Redesigning an antibody Fv against ribosomal protein S8

The target was 30S ribosomal protein S8 from Eustigmatophyceae: MQHSIWKMYSTIYNGLLARKKSVLHPNKAICVNVLKVMYKEGYINGFRKFSDQSDKIEIFLKYNKGKPVITKLSTLSKPSRRLYLKIGSLWKLSTSLQTLIVSTSQGILSDKECRKLRLGGEILCVLQ

The starting Fv (heavy chain H:, light chain L:, each numbered sequentially; target residues carry no prefix) was: VH: QVQLVQSGAEVKKPGASVKVSCKASGYGVLLYELHWVRQAPGQRLEWMGWINLLDGKTRYSQKFQDRVTITRDTSTTTAYMELSSLRSEDTAVYYCALHYLFGEVWALDIWGQGTMVTVSS VL: DIVMTQSPDSLAVSLGERATINCKSSQSLLDSDKQKNYLAWYQQKPGQPPNLLIYWASTRASGVPDRFSGSGSGTDFTLTISSLQAEDVAVYYCHQDYSDVGTFGGGTKVEIK

Predicted structure:
Amino acid sequence: MQHSIWKMYSTIYNGLLARKKSVLHPNKAICVNVLKVMYKEGYINGFRKFSDQSDKIEIFLKYNKGKPVITKLSTLSKPSRRLYLKIGSLWKLSTSLQTLIVSTSQGILSDKECRKLRLGGEILCVLQ
Amino acid sequence: QVQLVQSGAEVKKPGASVKVSCKASGYGVLLYELHWVRQAPGQRLEWMGWINLLDGKTRYSQKFQDRVTITRDTSTTTAYMELSSLRSEDTAVYYCALHYLFGEVWALDIWGQGTMVTVSS
Amino acid sequence: DIVMTQSPDSLAVSLGERATINCKSSQSLLDSDKQKNYLAWYQQKPGQPPNLLIYWASTRASGVPDRFSGSGSGTDFTLTISSLQAEDVAVYYCHQDYSDVGTFGGGTKVEIK
């Protein structure tokens, strides 16, 4: 799970360094669900299935005045140290400068959505 | 802008316990793992254990697991290391250090100033 | 616990010369998926806490001069100081965090010859 997200981040990061409009990544369910959160939170311009014949997603990168909107996407580097978020702890982690992407019983959500729905879960990555 | 401040030096007698505190401050500090590392005078660094500041999960060095307890207070973002049944060889500087779990730097990149604990009769 | 063995215990090197420090682990530190080694190097000067030099075996931390380089994979790792400076007199430690229980090497004291 986290390895797939890390590969997608590498693809996005390299595309941003090269100032690309979009990048391609394998169509994996976990990656699509993370991209939905990234789009909703304003980190990317969108994504789509690349073609009917392809197992790929095209991810449209977002820039502000020539600078990437995503400054950092950070994943857990070691799966054995997974971090679980309880509902009571969400309020202590709240900040306007980052988004936590959380795997919950209702799917992959942002920390904002987790607060609204009163859900906890595993923190998969931190978007900045 | 994450910082660590440790409690002051302690002098203890053999058989006593010591509890050293380490206050972590800064945005996002609850996503860090806090480690305790000691160093006896003139000796090597010895890793003692870690605590996850958010959920309180711990791991201990096999050498210390029977005598060390690491705890934290999430509301003050402070970790505590308690070492019991003190001996003279426990005389050391005790450091806390932070490891960010969601970054590319997989290492102890932020260190406290150290707390000297002296065990003498 | 993974045993980390450093060599030599101490090293005297002339200013401007190369210093080489070795670190060996009792088991592989390589994450096969990421192709990265859970090995870091720290520098410690007298009376100070350790400072991070190298992580992932070969990546320099921010602000670390490029005369410091790390290499190796699996069980055998090397820290190289290509041109020793006076401020590099310190004790150097390798550290693994491959397992949930981290461990340090015994340290290598580097001195000016």
């Amino acid at each position: 799970m986290q390895h797939s997200i890390w590969k997608m981040y590498s693809t996005i990061y390299n595309g941003l360094l090269a100032r690309k409009k979009s990048v391609l990544h394998p169509n994996k369910a976990i990656c699509v669900n993370v991209l939905k959160v990234m789009y909703k939170e304003g980190y990317i311009n969108g994504f789509r299935k690349f073609s009917d014949q392809s197992d790929k997603i095209e991810i449209f990168l977002k820039y502000n005045k020539g600078k990437p909107v995503i400054t950092k996407l950070s994943t857990l580097s070691k799966p054995s140290r997974r971090l679980y978020l309880k509902i009571g702890s969400l309020w202590k982690l709240s900040t306007s400068l980052q988004t936590l992407i959380v795997s919950t019983s209702q799917g992959i959500l942002s920390d904002k959505e987790c607060r609204k729905l009163r859900l906890g879960g595993e923190i998969l990555c931190v978007l900045q | 802008q994450v910082q660590l401040v440790q409690s002051g030096a302690e002098v203890k007698k053999p058989g006593a316990s010591v509890k050293v505190s380490c206050k972590a401050s800064g945005y996002g500090v609850l996503l860090y793992e806090l480690h305790w590392v000691r160093q006896a005078p003139g000796q090597r660094l010895e890793w003692m254990g870690w605590i996850n500041l958010l959920d309180g999960k711990t791991r201990y060095s096999q050498k210390f697991q029977d005598r060390v307890t690491i705890t934290r207070d999430t509301s003050t973002t402070t970790a505590y290391m308690e070492l019991s049944s003190l001996r003279s060889e426990d005389t050391a500087v005790y450091y806390c250090a932070l490891h960010y779990l969601f970054g590319e730097v997989w290492a102890l990149d932020i260190w406290g100033q150290g707390t000297m604990v002296t065990v003498s009769s | 616990d993974i045993v980390m063995t450093q060599s030599p215990d101490s090293l005297a090197v002339s200013l401007g010369e190369r210093a080489t420090i070795n670190c060996k682990s009792s088991q592989s530190l390589l994450d096969s998926d990421k192709q990265k080694n859970y090995l870091a190097w720290y520098q410690q000067k007298p009376g100070q806490p350790p400072n991070l030099l190298i992580y992932w075996a070969s990546t320099r931390a921010s602000g670390v001069p490029d005369r410091f380089s790390g290499s190796g994979s699996g069980t055998d790792f090397t820290l190289t100081i290509s041109s020793l400076q006076a401020e590099d007199v310190a004790v150097y430690y390798c550290h693994q965090d491959y397992s949930d229980v981290g461990t340090f090497g015994g340290g290598t004291k580097v001195e000016i010859k």

Every structure and outcome here reflects a computed view of the interface, not a laboratory measurement.

1. L:p.Asp33Tyr/L:p.Tyr38Arg probably improved binding, as modelled. L:Asp33 had only grazed the target's His3, whereas the larger tyrosine lay against Gln2, His3 and Pro79. L:Arg38 kept its predecessor's contacts with Ser77 and Lys78. Elsewhere, H:Leu101 gained a backbone hydrogen bond to Ser77, and L:Asp97 lost its salt bridge to Arg81. The aromatic packing plausibly helped, though neither replacement was tested alone. This became the working design.

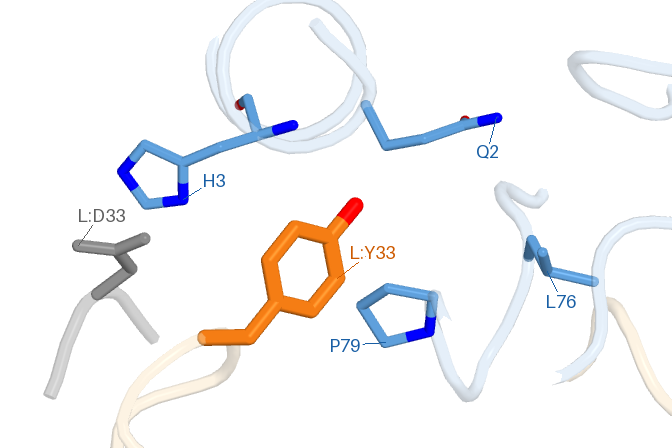
L:p.Asp33Tyr near Gln2, His3 and Pro79, with the old side chain gray, the new one orange and target residues blue. Each close-up shows one of several predicted models, with close polar atoms joined by dashes; some don't hold up in repeat predictions, and the text doesn't count them.

2. The L:p.Tyr33Phe/L:p.Asp100Glu variant was predicted to bind far more weakly than the working design. It could not be placed reliably, so its contacts were unknown. Both replacements looked conservative, but one removed a hydroxyl from the ring beside His3 and the other lengthened an acid paired with Arg81. Neither was kept.

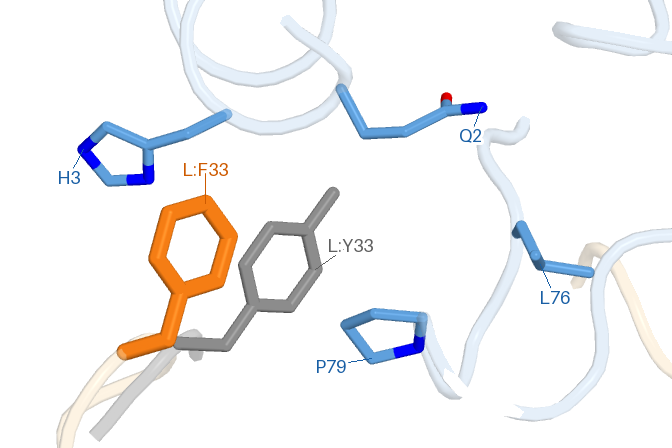
L:p.Tyr33Phe, overlaid on the earlier design's pose, near Gln2, His3 and Pro79.

3. With L:p.Lys34His/L:p.Asp97Glu, computed binding dropped. L:Lys34 had rested against Trp6 and Ser77 and hydrogen-bonded to Thr75; the shorter histidine only brushed Ser77. L:Glu97 exchanged a backbone hydrogen bond to Lys78 for a salt bridge, while L:Tyr33 lost Gln2 and Pro79. The losses may have outweighed the new charge pairing, and the variant was discarded.

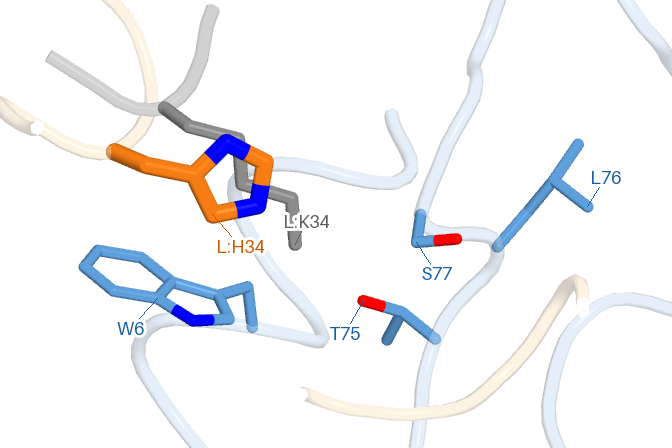
L:p.Lys34His beside Trp6, Thr75 and Ser77.

4. Adding H:p.Lys57Gln/L:p.Asp100Lys was expected to make binding much weaker. No trustworthy arrangement of the complex emerged. H:Lys57 had scarcely reached Arg82, but L:Asp100 had formed a salt bridge with Arg81, so repulsion from the reversed charge was a reasonable, unproven explanation. The working design stood.

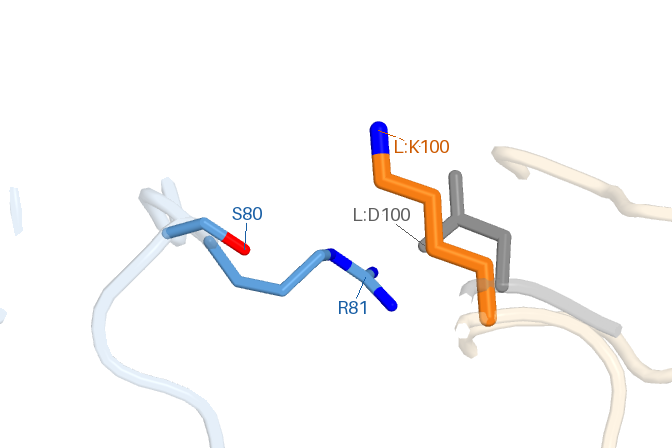
L:p.Asp100Lys beside Ser80 and Arg81.

5. H:p.Trp106His/L:p.Lys34Leu probably impaired binding, according to the prediction. The histidine kept tryptophan's contact with Ser77, added a hydrogen bond there and reached Lys78. Leucine retained only Trp6, having no polar tip to bond with Thr75, and H:Gly103 lost its backbone bond to Ser77. Both were dropped. Two setbacks involving L:Lys34 suggested that lysine suited this partly polar patch, though neither isolated it.

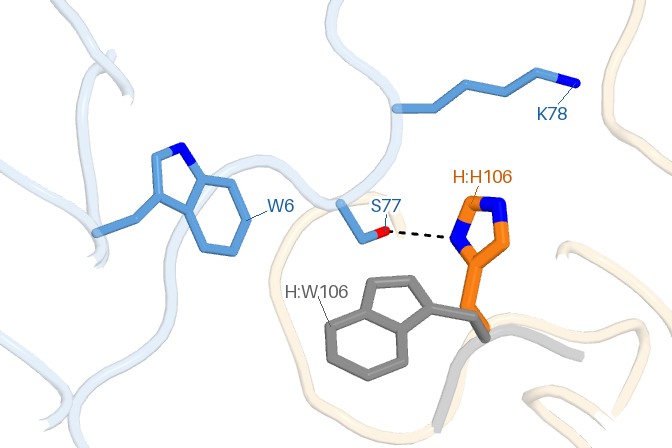
H:p.Trp106His near Trp6, Ser77 and Lys78.

6. Against the working design, the H:p.Asn52Gln variant was modelled as binding tighter. Asparagine had hardly reached Leu83; glutamine, one methylene longer, settled against it and hydrogen-bonded to the Arg81 backbone. H:Asp55 also gained a bond to the Tyr84 backbone, and H:Thr74 one to Lys92. This lone replacement earned the credit, presumably through its extra reach, and was carried forward.

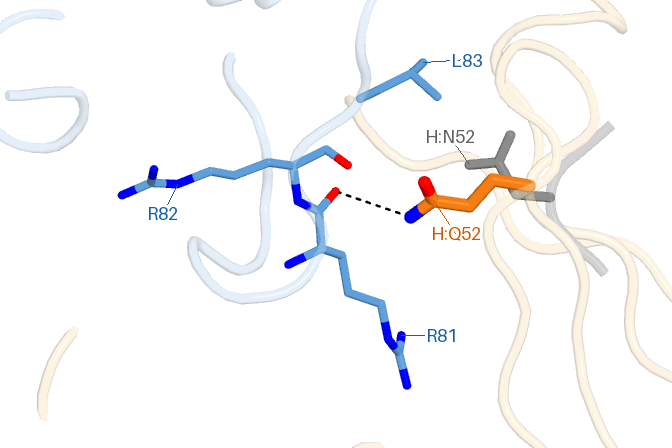
H:p.Asn52Gln beside Arg81, Arg82 and Leu83.

7. This round tried H:p.Trp50Phe/H:p.Gly103Arg, and predicted binding fell. Phenylalanine still leaned on Arg81, as tryptophan had. Arginine lost glycine's backbone hydrogen bond to Ser77 and only skimmed Thr75 and Ser77. Glycine permits backbone shapes that other residues resist, which may have mattered in CDR-H3, although the smaller ring could also have contributed. Neither was retained.

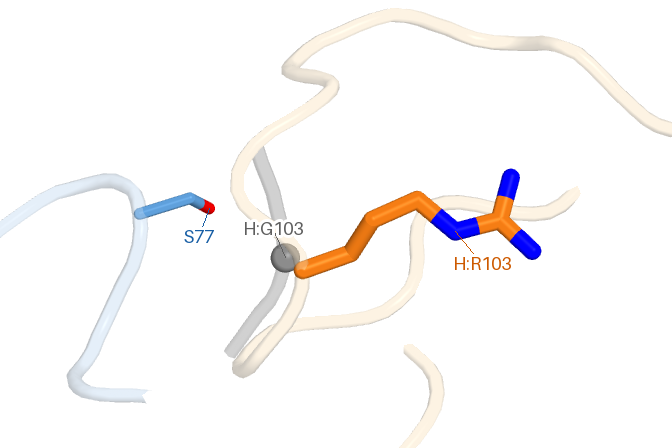
H:p.Gly103Arg beside Ser77.

8. Introducing H:p.Leu54Val/L:p.Tyr33Arg was predicted to weaken binding greatly. The variant's placement was too uncertain to read contacts from. Valine shortened a side chain that had spanned Leu83, Leu85 and Leu93, while arginine displaced the ring against His3 and Pro79. Either could have cost packing, and both were set aside.

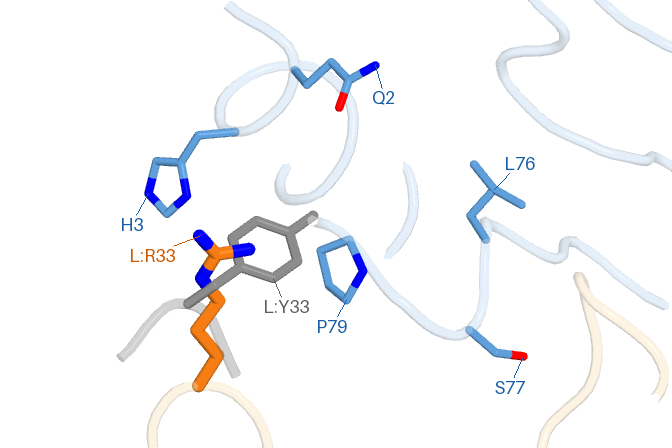
L:p.Tyr33Arg near Gln2, His3 and Pro79.

9. L:p.Arg38Tyr/L:p.Gly102Leu probably improved binding, as computed. The restored tyrosine lay against Lys78 without arginine's hydrogen bond to Ser77, and leucine just reached Arg81, where glycine had made no lasting contact. These local changes explained little. The benefit may have been indirect, since L:Tyr33 traded Pro79 for Trp6 and Lys7, and H:Leu101 gained Leu76. Both replacements joined the working design.

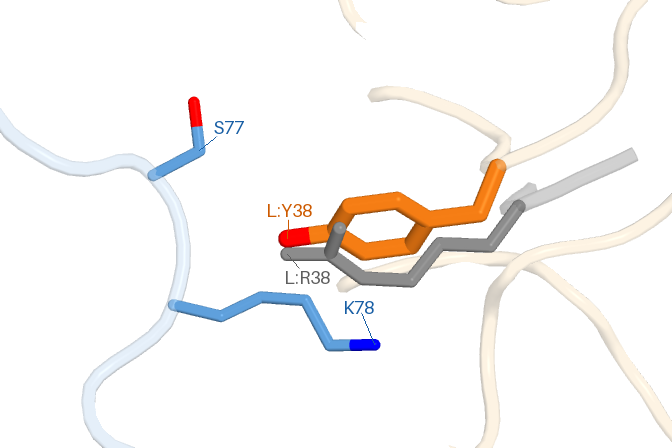
L:p.Arg38Tyr beside Ser77 and Lys78.

10. The H:p.Leu54Ile/L:p.Leu102Ile variant bound more weakly than the working design in the prediction. H:Ile54 kept all three target leucines and added Ser89, while L:Ile102 remained marginal at Arg81. However, H:Asp55 lost its bond to Tyr84, and H:Phe102 lost Cys125. Branching nearer the backbone may have shifted the fit. The leucines stayed.

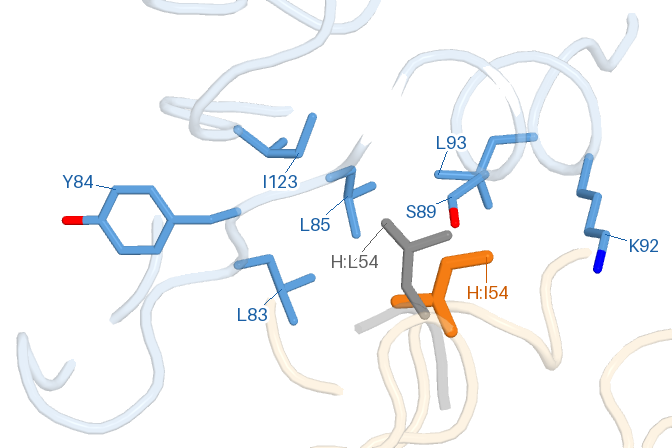
H:p.Leu54Ile among Leu83, Leu85, Ser89 and Leu93.

11. With H:p.Asp55Trp/L:p.Tyr33Leu, modelled binding declined. Tryptophan lay against Tyr84 and Lys86 but gave up aspartate's hydrogen bond to the Tyr84 backbone. Leucine found no consistent partner where tyrosine had engaged His3, Trp6 and Lys7. The added bulk apparently failed to repay these losses, and the pair was rejected.

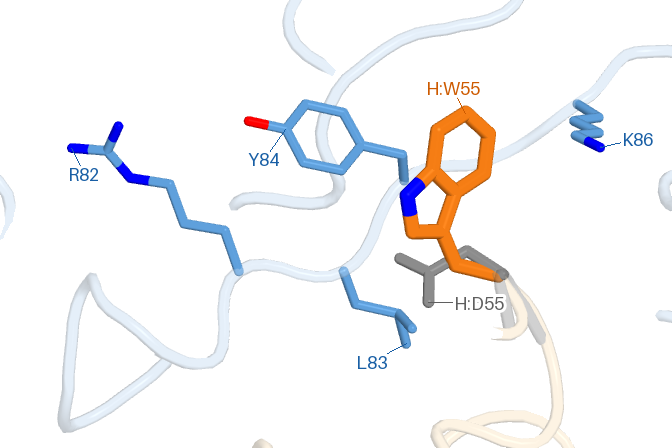
H:p.Asp55Trp beside Tyr84 and Lys86.

12. Adding H:p.Phe102Lys/H:p.Trp106Gln was expected to weaken binding sharply. The prediction yielded no dependable complex. H:Phe102 had occupied a largely hydrophobic patch including Leu76, Leu83, Ile123, Cys125 and Val126, and H:Trp106 had covered Ser77, Lys78 and Arg81. Burying a charge while removing two rings was presumably costly. Both aromatics remained.

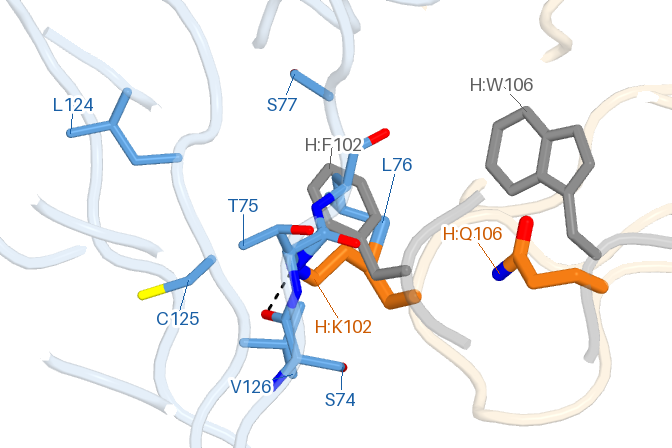
H:p.Phe102Lys/H:p.Trp106Gln near Leu76, Ser77, Cys125 and Val126.

13. H:p.Phe102Leu/L:p.Tyr33Arg probably impaired binding, as modelled. Leucine preserved the backbone bond to Ser74 and contact with Leu76, Leu83 and Ile123, but lost Thr75, Cys125 and Val126. Arginine touched only His3, without tyrosine's hydrogen bond. Reduced coverage at either site could have explained the result, and neither replacement was adopted.

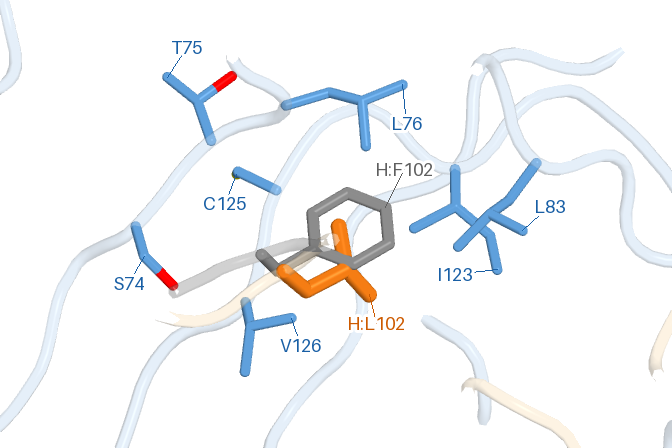
H:p.Phe102Leu among Leu76, Leu83, Ile123, Cys125 and Val126.

14. Compared with the working design, H:p.Leu54Tyr was predicted to bind far more weakly. Tyrosine made new hydrogen bonds to Lys86 and Ser89 and kept Leu85 and Leu93, yet it lost Leu83, and neighbouring H:Asp55 lost its bond to Tyr84. This single replacement suggested that a compact hydrophobic fit mattered more here than additional hydrogen bonds. Leucine was retained.

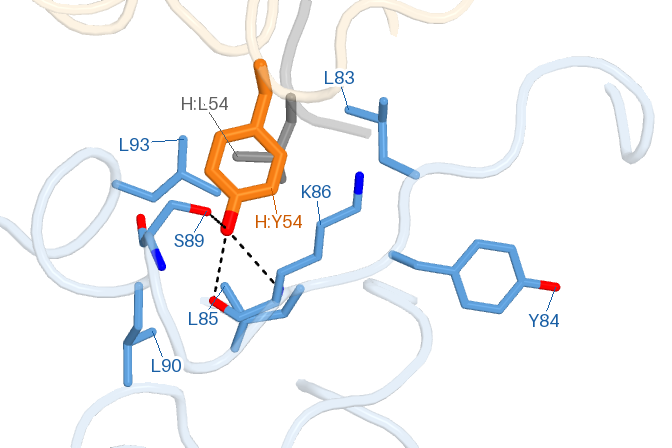
H:p.Leu54Tyr among Leu83, Leu85, Lys86, Ser89 and Leu93.

15. This round tried L:p.Asp97Glu alone, and computed binding dropped. Aspartate had formed salt bridges with both Lys78 and Arg81. Glutamate kept the backbone bond to Lys78 but bridged only to Arg81, and L:Asp100 also lost its Lys78 bridge. With charge unchanged, the extra length seemed to upset the shared network. Aspartate stayed.

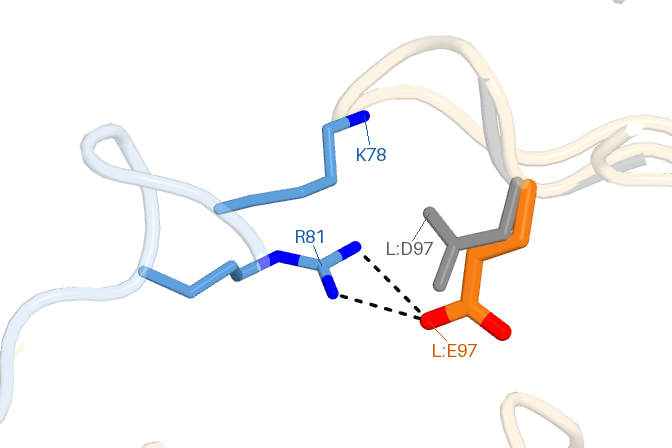
L:p.Asp97Glu beside Lys78 and Arg81.

16. Introducing H:p.Leu101Lys/L:p.Asp97Pro was expected to make binding much weaker. Lysine gained hydrogen bonds to the Ser77 and Arg81 backbones, but lost Leu83 and brought positive charge close to Arg81. Proline removed both salt bridges at L:97, and L:Asp100 lost its links to Lys78 and Ser80. Both replacements plausibly worsened the charge match to this basic loop, and neither was kept.

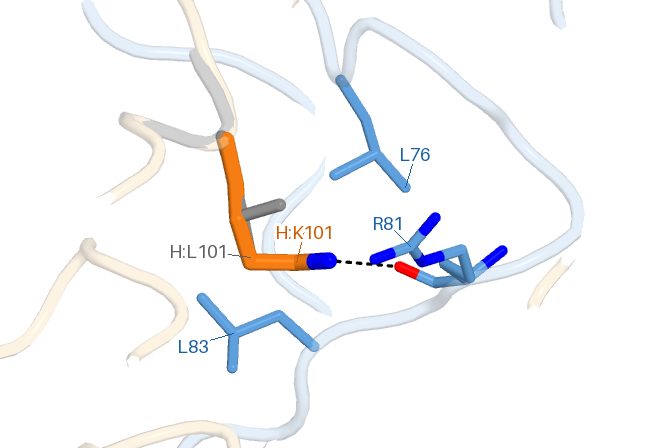
H:p.Leu101Lys near Leu76, Arg81 and Leu83.

The best design came from round 9 and carried H:p.Asn52Gln/L:p.Asp33Tyr/L:p.Gly102Leu, with L:Tyr38 restored. It was predicted to bind far better than the start, with moderate confidence in its interface.

Its sequence was: VH: QVQLVQSGAEVKKPGASVKVSCKASGYGVLLYELHWVRQAPGQRLEWMGWIQLLDGKTRYSQKFQDRVTITRDTSTTTAYMELSSLRSEDTAVYYCALHYLFGEVWALDIWGQGTMVTVSS VL: DIVMTQSPDSLAVSLGERATINCKSSQSLLDSYKQKNYLAWYQQKPGQPPNLLIYWASTRASGVPDRFSGSGSGTDFTLTISSLQAEDVAVYYCHQDYSDVLTFGGGTKVEIK

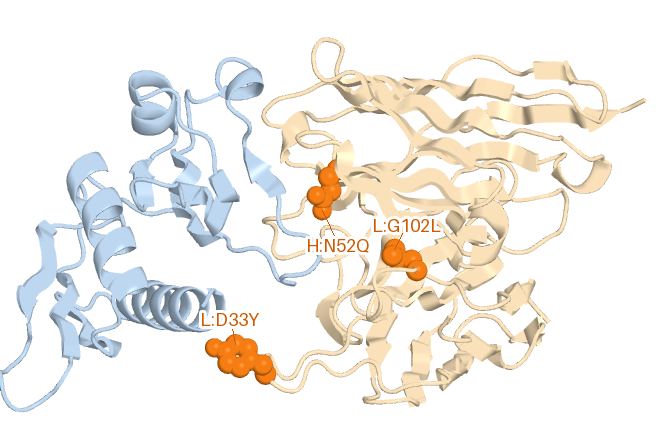
The final complex, with the target pale blue, the binder pale orange and side chains differing from the start as orange spheres.

The predictions favored acids facing the target's Lys78 and Arg81: H:Glu33, L:Asp100 and L:Asp97, where the shorter acid was preferred. On the hydrophobic surface, they favored a broad ring at H:102 over Leu76, Ile123 and Val126, and leucine at H:54 among Leu83, Leu85 and Leu93. Glutamine at H:52 supplied the reach to the Arg81 backbone, and tyrosine at L:33 covered the helix bearing His3, Trp6 and Lys7.

The evidence was cleanest at H:52, H:54 and L:97, each changed alone; the other tested preferences, including keeping L:Lys34, H:Gly103 and H:Trp106, rested on paired replacements. The predictions argued against positive charge near Arg81, longer acids in CDR-L3, a bulky polar ring at H:54, and giving up the aromatics at H:102 and L:33.